# Reshaping a minibinder for a DUF2019 protein

The target is a DUF2019 domain-containing protein from Aurantimonas sp. CSK15Z-1.

Target sequence: MKVPSLTNLSVEEILAIYVDAGVKQHDAIMVDRIGTFNRLCDILIAVEAELKGRPGDQRTAFLTLFDHSNWQVKLNAARAAAAVAPDHARQMLQEIRASQLEPQAADAGMFIRAMEDGILTPT

Starting binder: DIYEDFREKRDKFRSVLERLDFDEKELRKARRPVRYFIFVYRRLLREVKDPEEREEIIDEMDYWGRVLVKLRERSGGPSSDLFRFLFQ

Structure prediction before any mutation:
């Protein structure tokens, strides 16, 4: 899976790429396409790194995705915002976990527990 | 039972991991089976209705998630970006 060049894109254009990748991840789980799911993670990481590296750390833009209709998009955004908006991210992750919509609910719980145990410290 | 083969592979792999002192090349290769186990659990959670069975699956996902973190630390050093693959 080839990661697109992000440096000349607006935040809005970058978020659209992030949303599209999350929607495709959701679909990949539905049709048992684990390879596709994992390769889409490369796109998510590239987007997160680009926004982190922009002046002022622009990962707060992910908060606008907390209202998205797709639960995988919400999950991705909440985890991506954890370093810059920890209270908002934790609240969204708890909401996803409480939804019992699988597998996103279990993934949210895993992320919360990893932070509580000290295995994961978002930076 | 369609998951019998999965459980046999999972249990064999767990036994192997507990007994071996892997080099870095072997540790990198071990990550793919672990991601497969977690992916299977993701699929099972969509189908299983019994709360007790759901908690057992979540516990297994936590176990294998921690295994994956350790494999990445020993094979390439930890980073927050690499850890995120575990929870995708």
């Amino acid at each position: 899976m080839k990661v697109p060049s992000l440096t000349n894109l607006s935040v809005e254009e970058i978020l659209a790429i992030y949303v599209d990748a999350g929607v495709k991840q959701h679909d990949a789980i539905m049709v048992d396409r684990i390879g596709t799911f994992n390769r889409l993670c490369d796109i998510l990481i590239a987007v997160e790194a680009e926004l982190k590296g922009r002046p002022g750390d622009q990962r707060t833009a992910f908060l606008t995705l907390f209202d998205h209709s797709n639960w995988q998009v919400k999950l991705n955004a909440a985890r991506a915002a954890a370093a810059v908006a920890p209270d908002h991210a934790r609240q969204m992750l708890q909401e996803i976990r409480a939804s019992q919509l699988e597998p996103q609910a279990a993934d949210a719980g895993m992320f919360i527990r990893a932070m509580e145990d000290g295995i994961l410290t978002p930076t | 039972d369609i998951y019998e083969d999965f459980r046999e592979k999972r249990d064999k792999f767990r036994s192997v991991l507990e007994r071996l002192d892997f080099d870095e090349k072997e540790l990198r290769k071990a990550r793919r089976p672990v991601r497969y186990f977690i992916f299977v659990y993701r699929r099972l959670l969509r189908e299983v209705k019994d709360p007790e069975e759901r908690e057992e699956i979540i516990d297994e996902m936590d176990y294998w998630g921690r295994v994956l973190v350790k494999l990445r630390e020993r094979s390439g050093g930890p980073s927050s970006d690499l850890f995120r693959f575990l929870f995708q």

All structures here are computed, and every effect comes from comparing modelled interfaces, not from measurement.

## Helices 2 and 3 and the C-terminal end

With Phe39Trp + Arg54Leu + Met61Asn + Gln88Asp in the binder, affinity will probably fall. In the starting design, our first baseline, Phe39 rests against the target's Ile29, Asp32, Ile34 and Phe37. Arg54 forms a salt bridge with target Glu102, Met61 lies against target Ala106 and Met110, and Gln88 touches target Cys41. The variant cannot be placed reliably on the target, so no single change can be blamed.

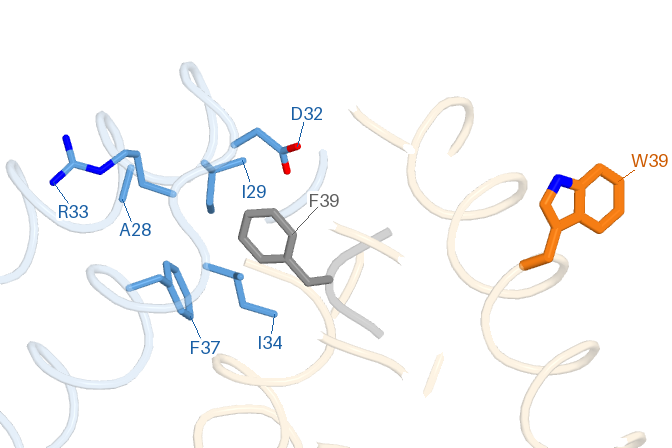
Phe39Trp, overlaid on the earlier pose near target Ile29, Asp32, Ile34 and Phe37, with the old side chain gray, the new one orange and the target blue. The close-ups each come from a single predicted structure, whose polar contacts are dashed; the text counts only contacts that most of the models share.

Arg43His + Arg54Glu is predicted to make the binder less sticky. The two arginines pair with the target's Asp32 and Glu102, respectively. Histidine is mostly uncharged, and glutamate would face another acid, which may be why no dependable pose emerges. The baseline stays.

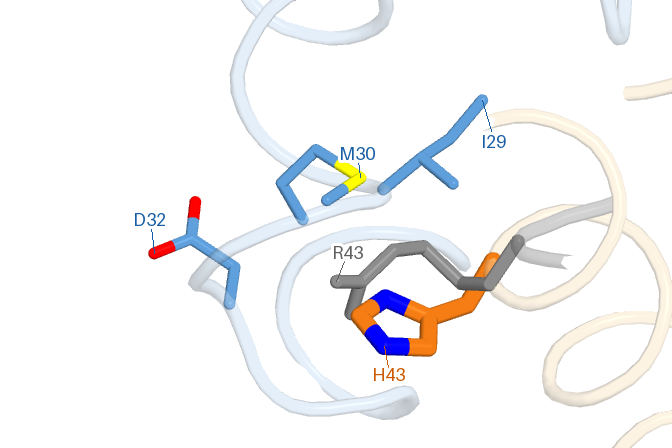
Arg43His, with target Ile29, Met30 and Asp32.

Asp5Arg + Arg54Lys + Phe83Tyr + Gln88Arg probably gives a better binder, and becomes the baseline. Arg88, in the terminal loop, still touches target Cys41 and adds a salt bridge to target Glu48. Lys54 preserves the pairing with target Glu102. On helix 4, the ring at 83 trades target Ala114 for Phe111 while staying on Leu120, and position 5 has no stable contact. The new charge pair is a plausible contributor, though the changes arrive together.

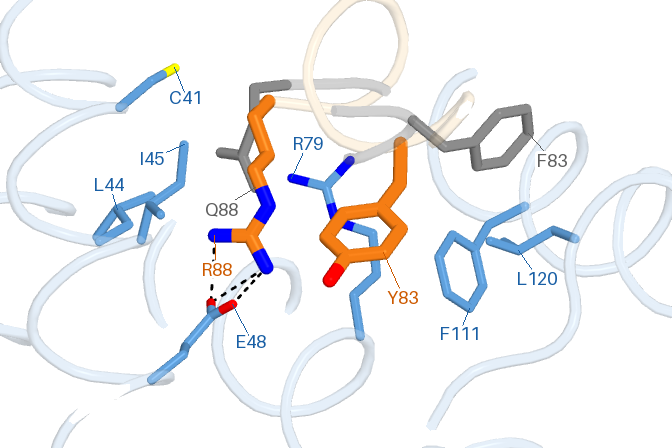
Gln88Arg and Phe83Tyr, with target Cys41, Glu48, Phe111 and Leu120.

Arg35Phe + Leu82Tyr + Tyr83Lys + Arg88Trp is likely neutral for binding, so the baseline stands. Position 35 goes from grazing target Asn38 to grazing Ile34, and position 82 stays out of contact. Lys83 and Trp88 give up their predecessors' contacts, including the bridge to target Glu48. The contacts do not explain why these losses are tolerated.

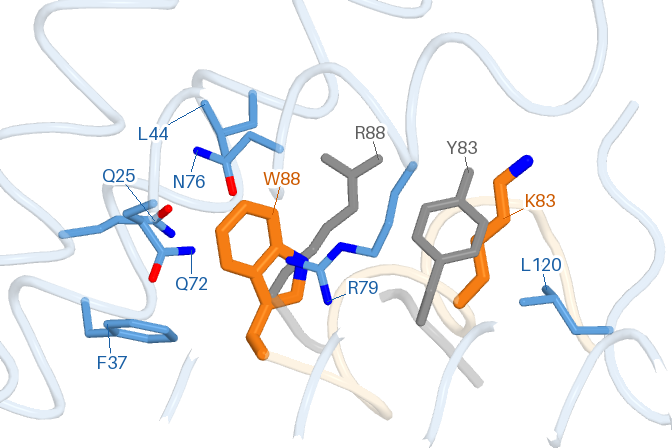
Arg88Trp and Tyr83Lys, with target Gln25, Phe37, Leu44, Arg79 and Leu120.

For the binder carrying Lys54Arg + Phe87Gly, predicted association is on par with the baseline, which is kept. Either basic residue at 54 reaches target Glu102. Phe87 lies against the target's Arg79, Asp107, Met110 and Phe111, whereas glycine only brushes its Phe37 and Asn38. Binder Leu86 moves onto target Met110, perhaps making up for the missing ring.

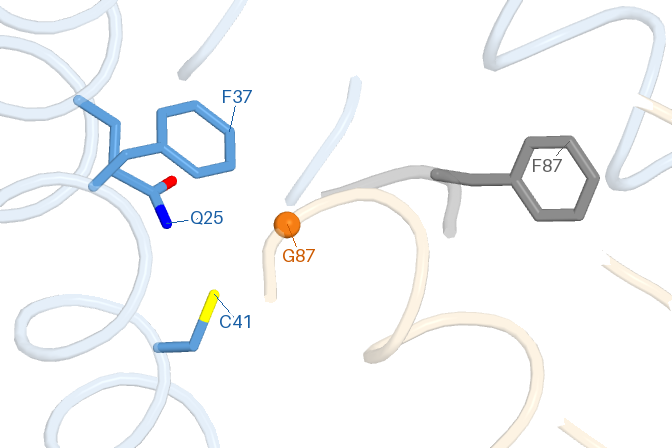
Phe87Gly, with the old binder overlaid on the new pose beside target Gln25, Phe37 and Cys41.

## The binder's body and the central contacts

With Leu20Pro + Glu60Asp, affinity will probably rise, and both changes join the baseline. Neither loop position 20 nor position 60 in helix 3 holds a contact with the target, before or after. Elsewhere, binder Arg42 regains target Phe37 and the Arg88 backbone hydrogen-bonds to target Arg79, while binder Arg46 leaves target Ile29. Proline restricts backbone motion and might steady the fold, but any benefit appears indirect.

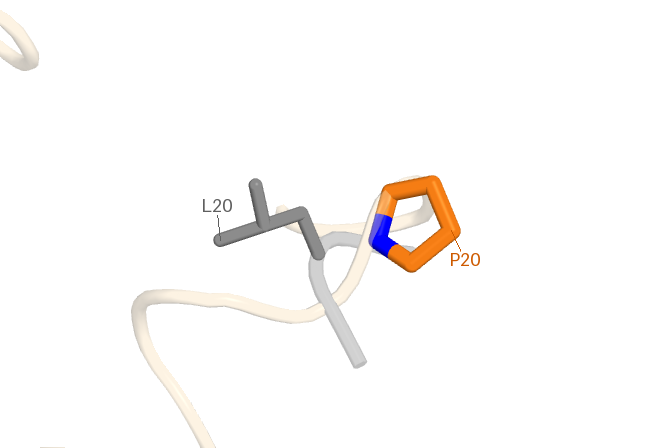
Leu20Pro, with no target residue near enough to show.

Phe39Leu + Arg42Gln is expected to leave the binder far less sticky, and is dropped. Both sit on helix 2. Phe39 covers the target's Ala28, Ile29, Asp32, Arg33, Ile34 and Phe37. Arg42 lies along the target's Ile29, Phe37 and Pro103 and pairs with its Asp107, despite the like charge of its Arg79 nearby. A smaller side chain at 39 and a neutral one at 42 plausibly weaken both packing and charge pairing, and the model finds no trustworthy pose.

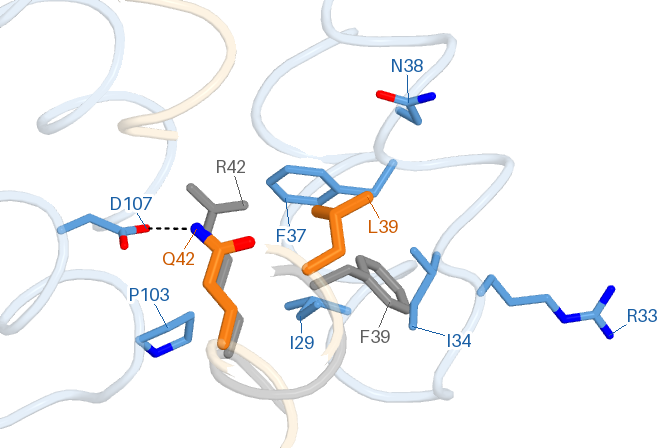
Phe39Leu and Arg42Gln, with target Ile29, Ile34, Phe37, Pro103 and Asp107.

## Helices 3 and 4 and their acidic partners

Lys54Tyr + Arg66Glu is probably neutral, and the baseline holds. Tyr54 replaces the salt bridge to target Glu102 with a hydrogen bond, so a neutral donor seems able to serve here. Glu66 loses the bridge to target Asp117 but still leans on target Ile119.

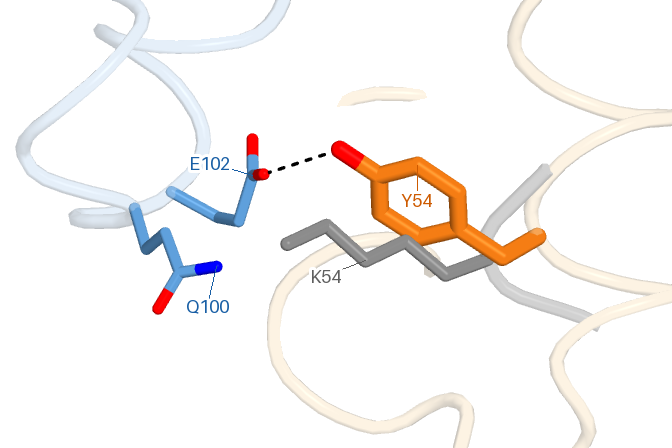
Lys54Tyr, with target Gln100 and Glu102.

Arg66Ala + Arg88Tyr is likely neither helpful nor harmful to binding, and is not adopted. Ala66 lets go of target Asp117 and Ile119, again suggesting that this bridge is dispensable. Tyr88 packs against the target's Cys41, Leu44 and Ile45, and hydrogen-bonds to Glu48 in place of the salt bridge. Like arginine, it offers a nonpolar stretch ending in a donor.

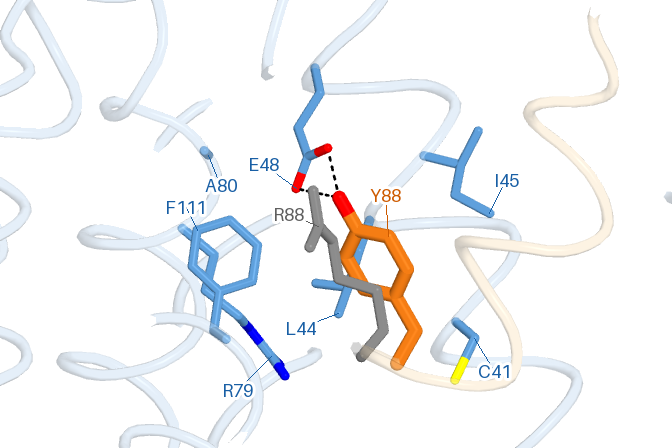
Arg88Tyr, with target Cys41, Leu44, Ile45 and Glu48.

With Arg84Ser, predicted association is favored over the baseline, and the change is carried forward. By now Arg84 only leans on target Ile45, without the bridge to Glu48 it had at the start. Serine merely grazes target Leu120, but neighboring Tyr83 gains a hydrogen bond to the target's Met110 backbone and packs against Ala114. Binder Arg42 and Phe87 shed some packing. Removing a long, unpaired cation may let helix 4 settle more favorably.

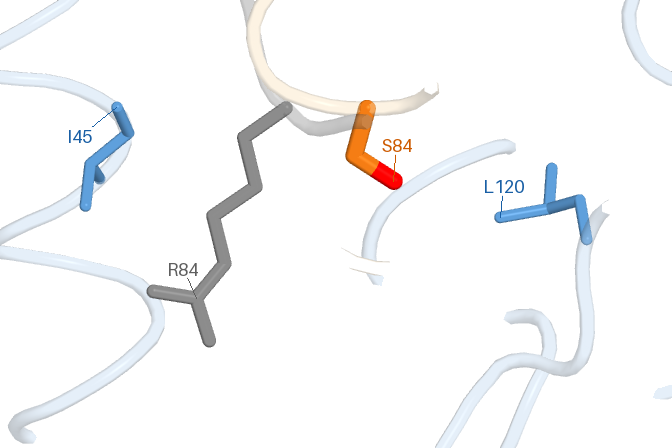
Arg84Ser, with target Ile45 and Leu120.

## The interface rim and beyond

Given Asp11Ser + Ser79Ala, affinity will probably increase, and this variant becomes the baseline. Position 11, in helix 1, has no lasting target contact, and position 79 just skims target Ile119 with either side chain. Alanine favors helices and could stabilize helix 4, but the contacts leave the gain unexplained.

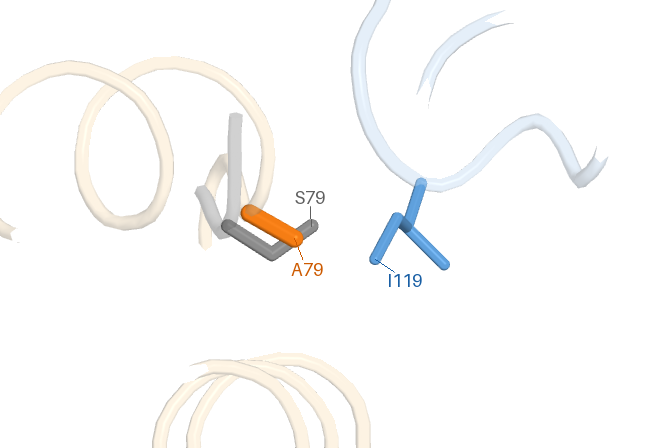
Ser79Ala, with target Ile119.

Val67Leu is predicted to make the binder no more or less sticky, so valine stays. Neither residue at this helix 3 position engages the target, and binder Phe39 loses its touch on target Ala28 without evident cost.

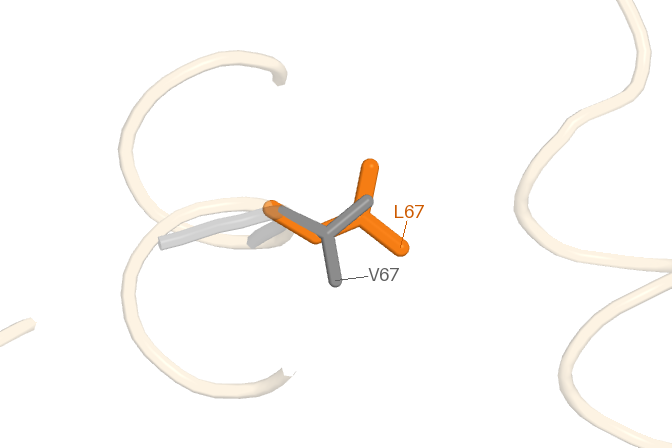
Val67Leu, with no target residue within drawing distance.

Tyr3Phe + Ser80Glu probably gives a worse binder, and is set aside. Position 3 stays clear of the target. On helix 4, Ser80 hydrogen-bonds to the target's Thr121 backbone, whereas Glu80 reaches along its Leu120 and Pro122 to hydrogen-bond with Thr123. More contacts need not help: a chain end may be too mobile to repay confining a charge, although Tyr3Phe could also be responsible.

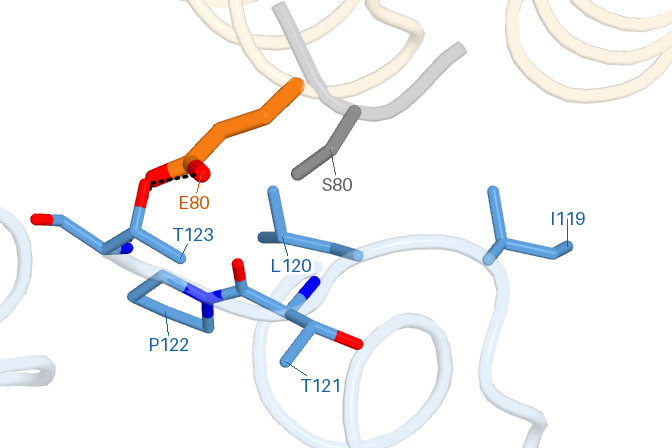
Ser80Glu, with target Leu120, Thr121, Pro122 and Thr123.

## Helices 2 and 4 and the terminal loop

Arg35Gly + Tyr36Lys + Ser80Glu + Leu86Pro is likely very detrimental to binding, and the baseline remains. Gly35 loses the hydrogen bond to target Asn38, Lys36 only skims the target Ile34 that tyrosine rested on, and Glu80 now finds no partner. Position 86 makes no steady contact either way, but its neighbor Phe87 leaves target Arg79 and Met110. Glycine and proline both destabilize helices, so distortion may add to the direct losses.

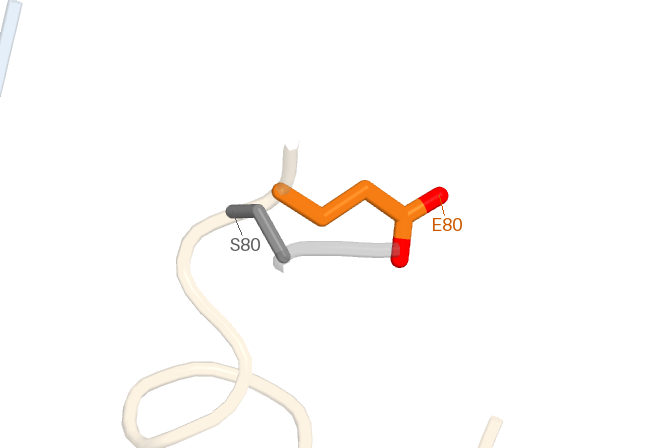
Ser80Glu, with the old binder overlaid on the new pose and no target residue close enough to draw.

For the binder carrying Phe39Val + Arg42His, predicted association is strongly disfavored, and neither change is kept. Of the ring's broad patch, Val39 retains only target Ile34 and Phe37. His42 still touches target Ile29 and Pro103, but offers Asp107 a hydrogen bond instead of a salt bridge. As with Phe39Leu + Arg42Gln, both positions change at once, so their shares cannot be separated.

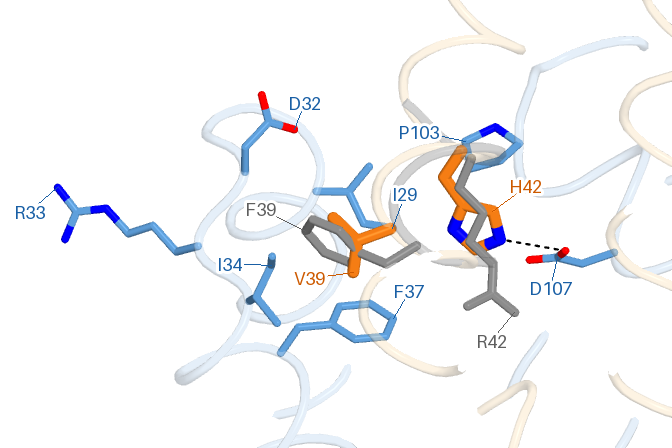
Phe39Val and Arg42His, with target Ile29, Ile34, Phe37, Pro103 and Asp107.

With Tyr41Leu + Phe85Tyr, affinity will probably drop sharply, so the baseline is retained. Neither original residue holds onto the target, and Tyr85 actually gains packing against target Cys41 and Ile45. However, binder Arg35 loses target Asn38 and Phe39 loses target Ala28. Tyr41 may support helix 2 from within the binder, though the contacts do not settle the cause.

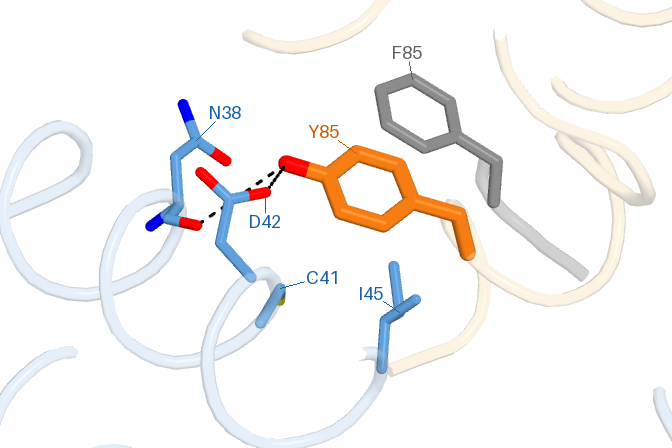
Phe85Tyr, with target Asn38, Cys41, Asp42 and Ile45.

Arg88Trp alone is expected to make the binder much less sticky, and arginine stays. Arg88 lies across the target's Cys41, Leu44 and Ile45 and pairs with its Glu48. Tryptophan only brushes target Asn38, and the whole pose shifts, costing binder Arg35, Phe39 and Arg42 some contacts. The bulky ring seems not to take over arginine's role. Since it was tolerated earlier among other changes, its cost apparently depends on context.

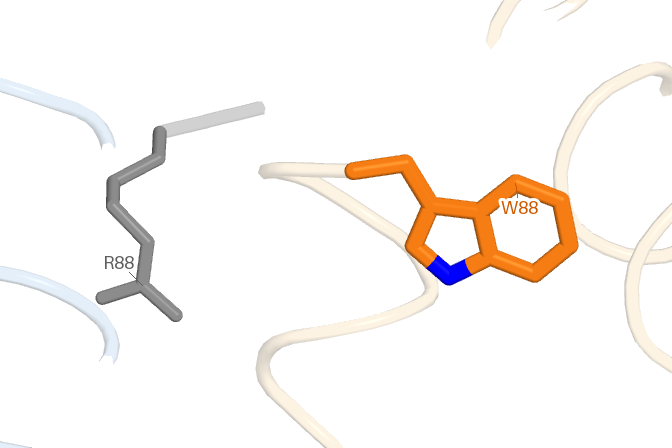
Arg88Trp, with the old binder overlaid on the new pose and no target residue in range to show.

## What this target wants from a binder

The best design carries Asp5Arg + Asp11Ser + Leu20Pro + Arg54Lys + Glu60Asp + Ser79Ala + Phe83Tyr + Arg84Ser + Gln88Arg. It has a confidently modelled interface and is predicted to bind far better than the start.

Final binder: DIYERFREKRSKFRSVLERPDFDEKELRKARRPVRYFIFVYRRLLREVKDPEEKEEIIDDMDYWGRVLVKLRERSGGPASDLYSFLFR

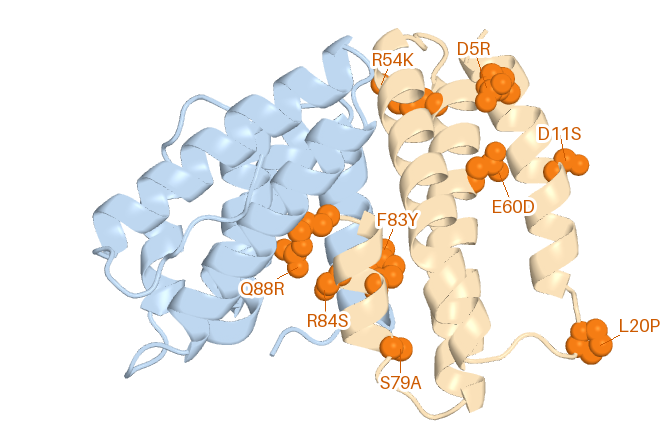
The final complex, with the target pale blue, the binder pale orange and side chains that differ from the start as orange spheres.

The predictions favor keeping helix 2's central pair: phenylalanine at 39 over the target's Ile29, Ile34 and Phe37, and arginine at 42 facing its Asp107. Target acids make useful partners elsewhere too. Asp32 pairs with binder Arg43, Glu102 accepts lysine, arginine or tyrosine at 54, and Glu48 suits arginine or tyrosine at 88, which also cover the adjacent nonpolar patch.

On helix 4, the models prefer small serine to arginine at 84. Tyr83 and Phe87 meet the surface around target Met110, although each is replaceable in some combination, as is Arg66 on helix 3.

The predictions argue against shrinking 39 and 42 together, and against tryptophan at 88 in the final design. With less certainty, because these come only in combinations, they also discourage leucine or glutamate at 54, glutamate at 80, Tyr41Leu + Phe85Tyr, and glycine at 35 with proline at 86.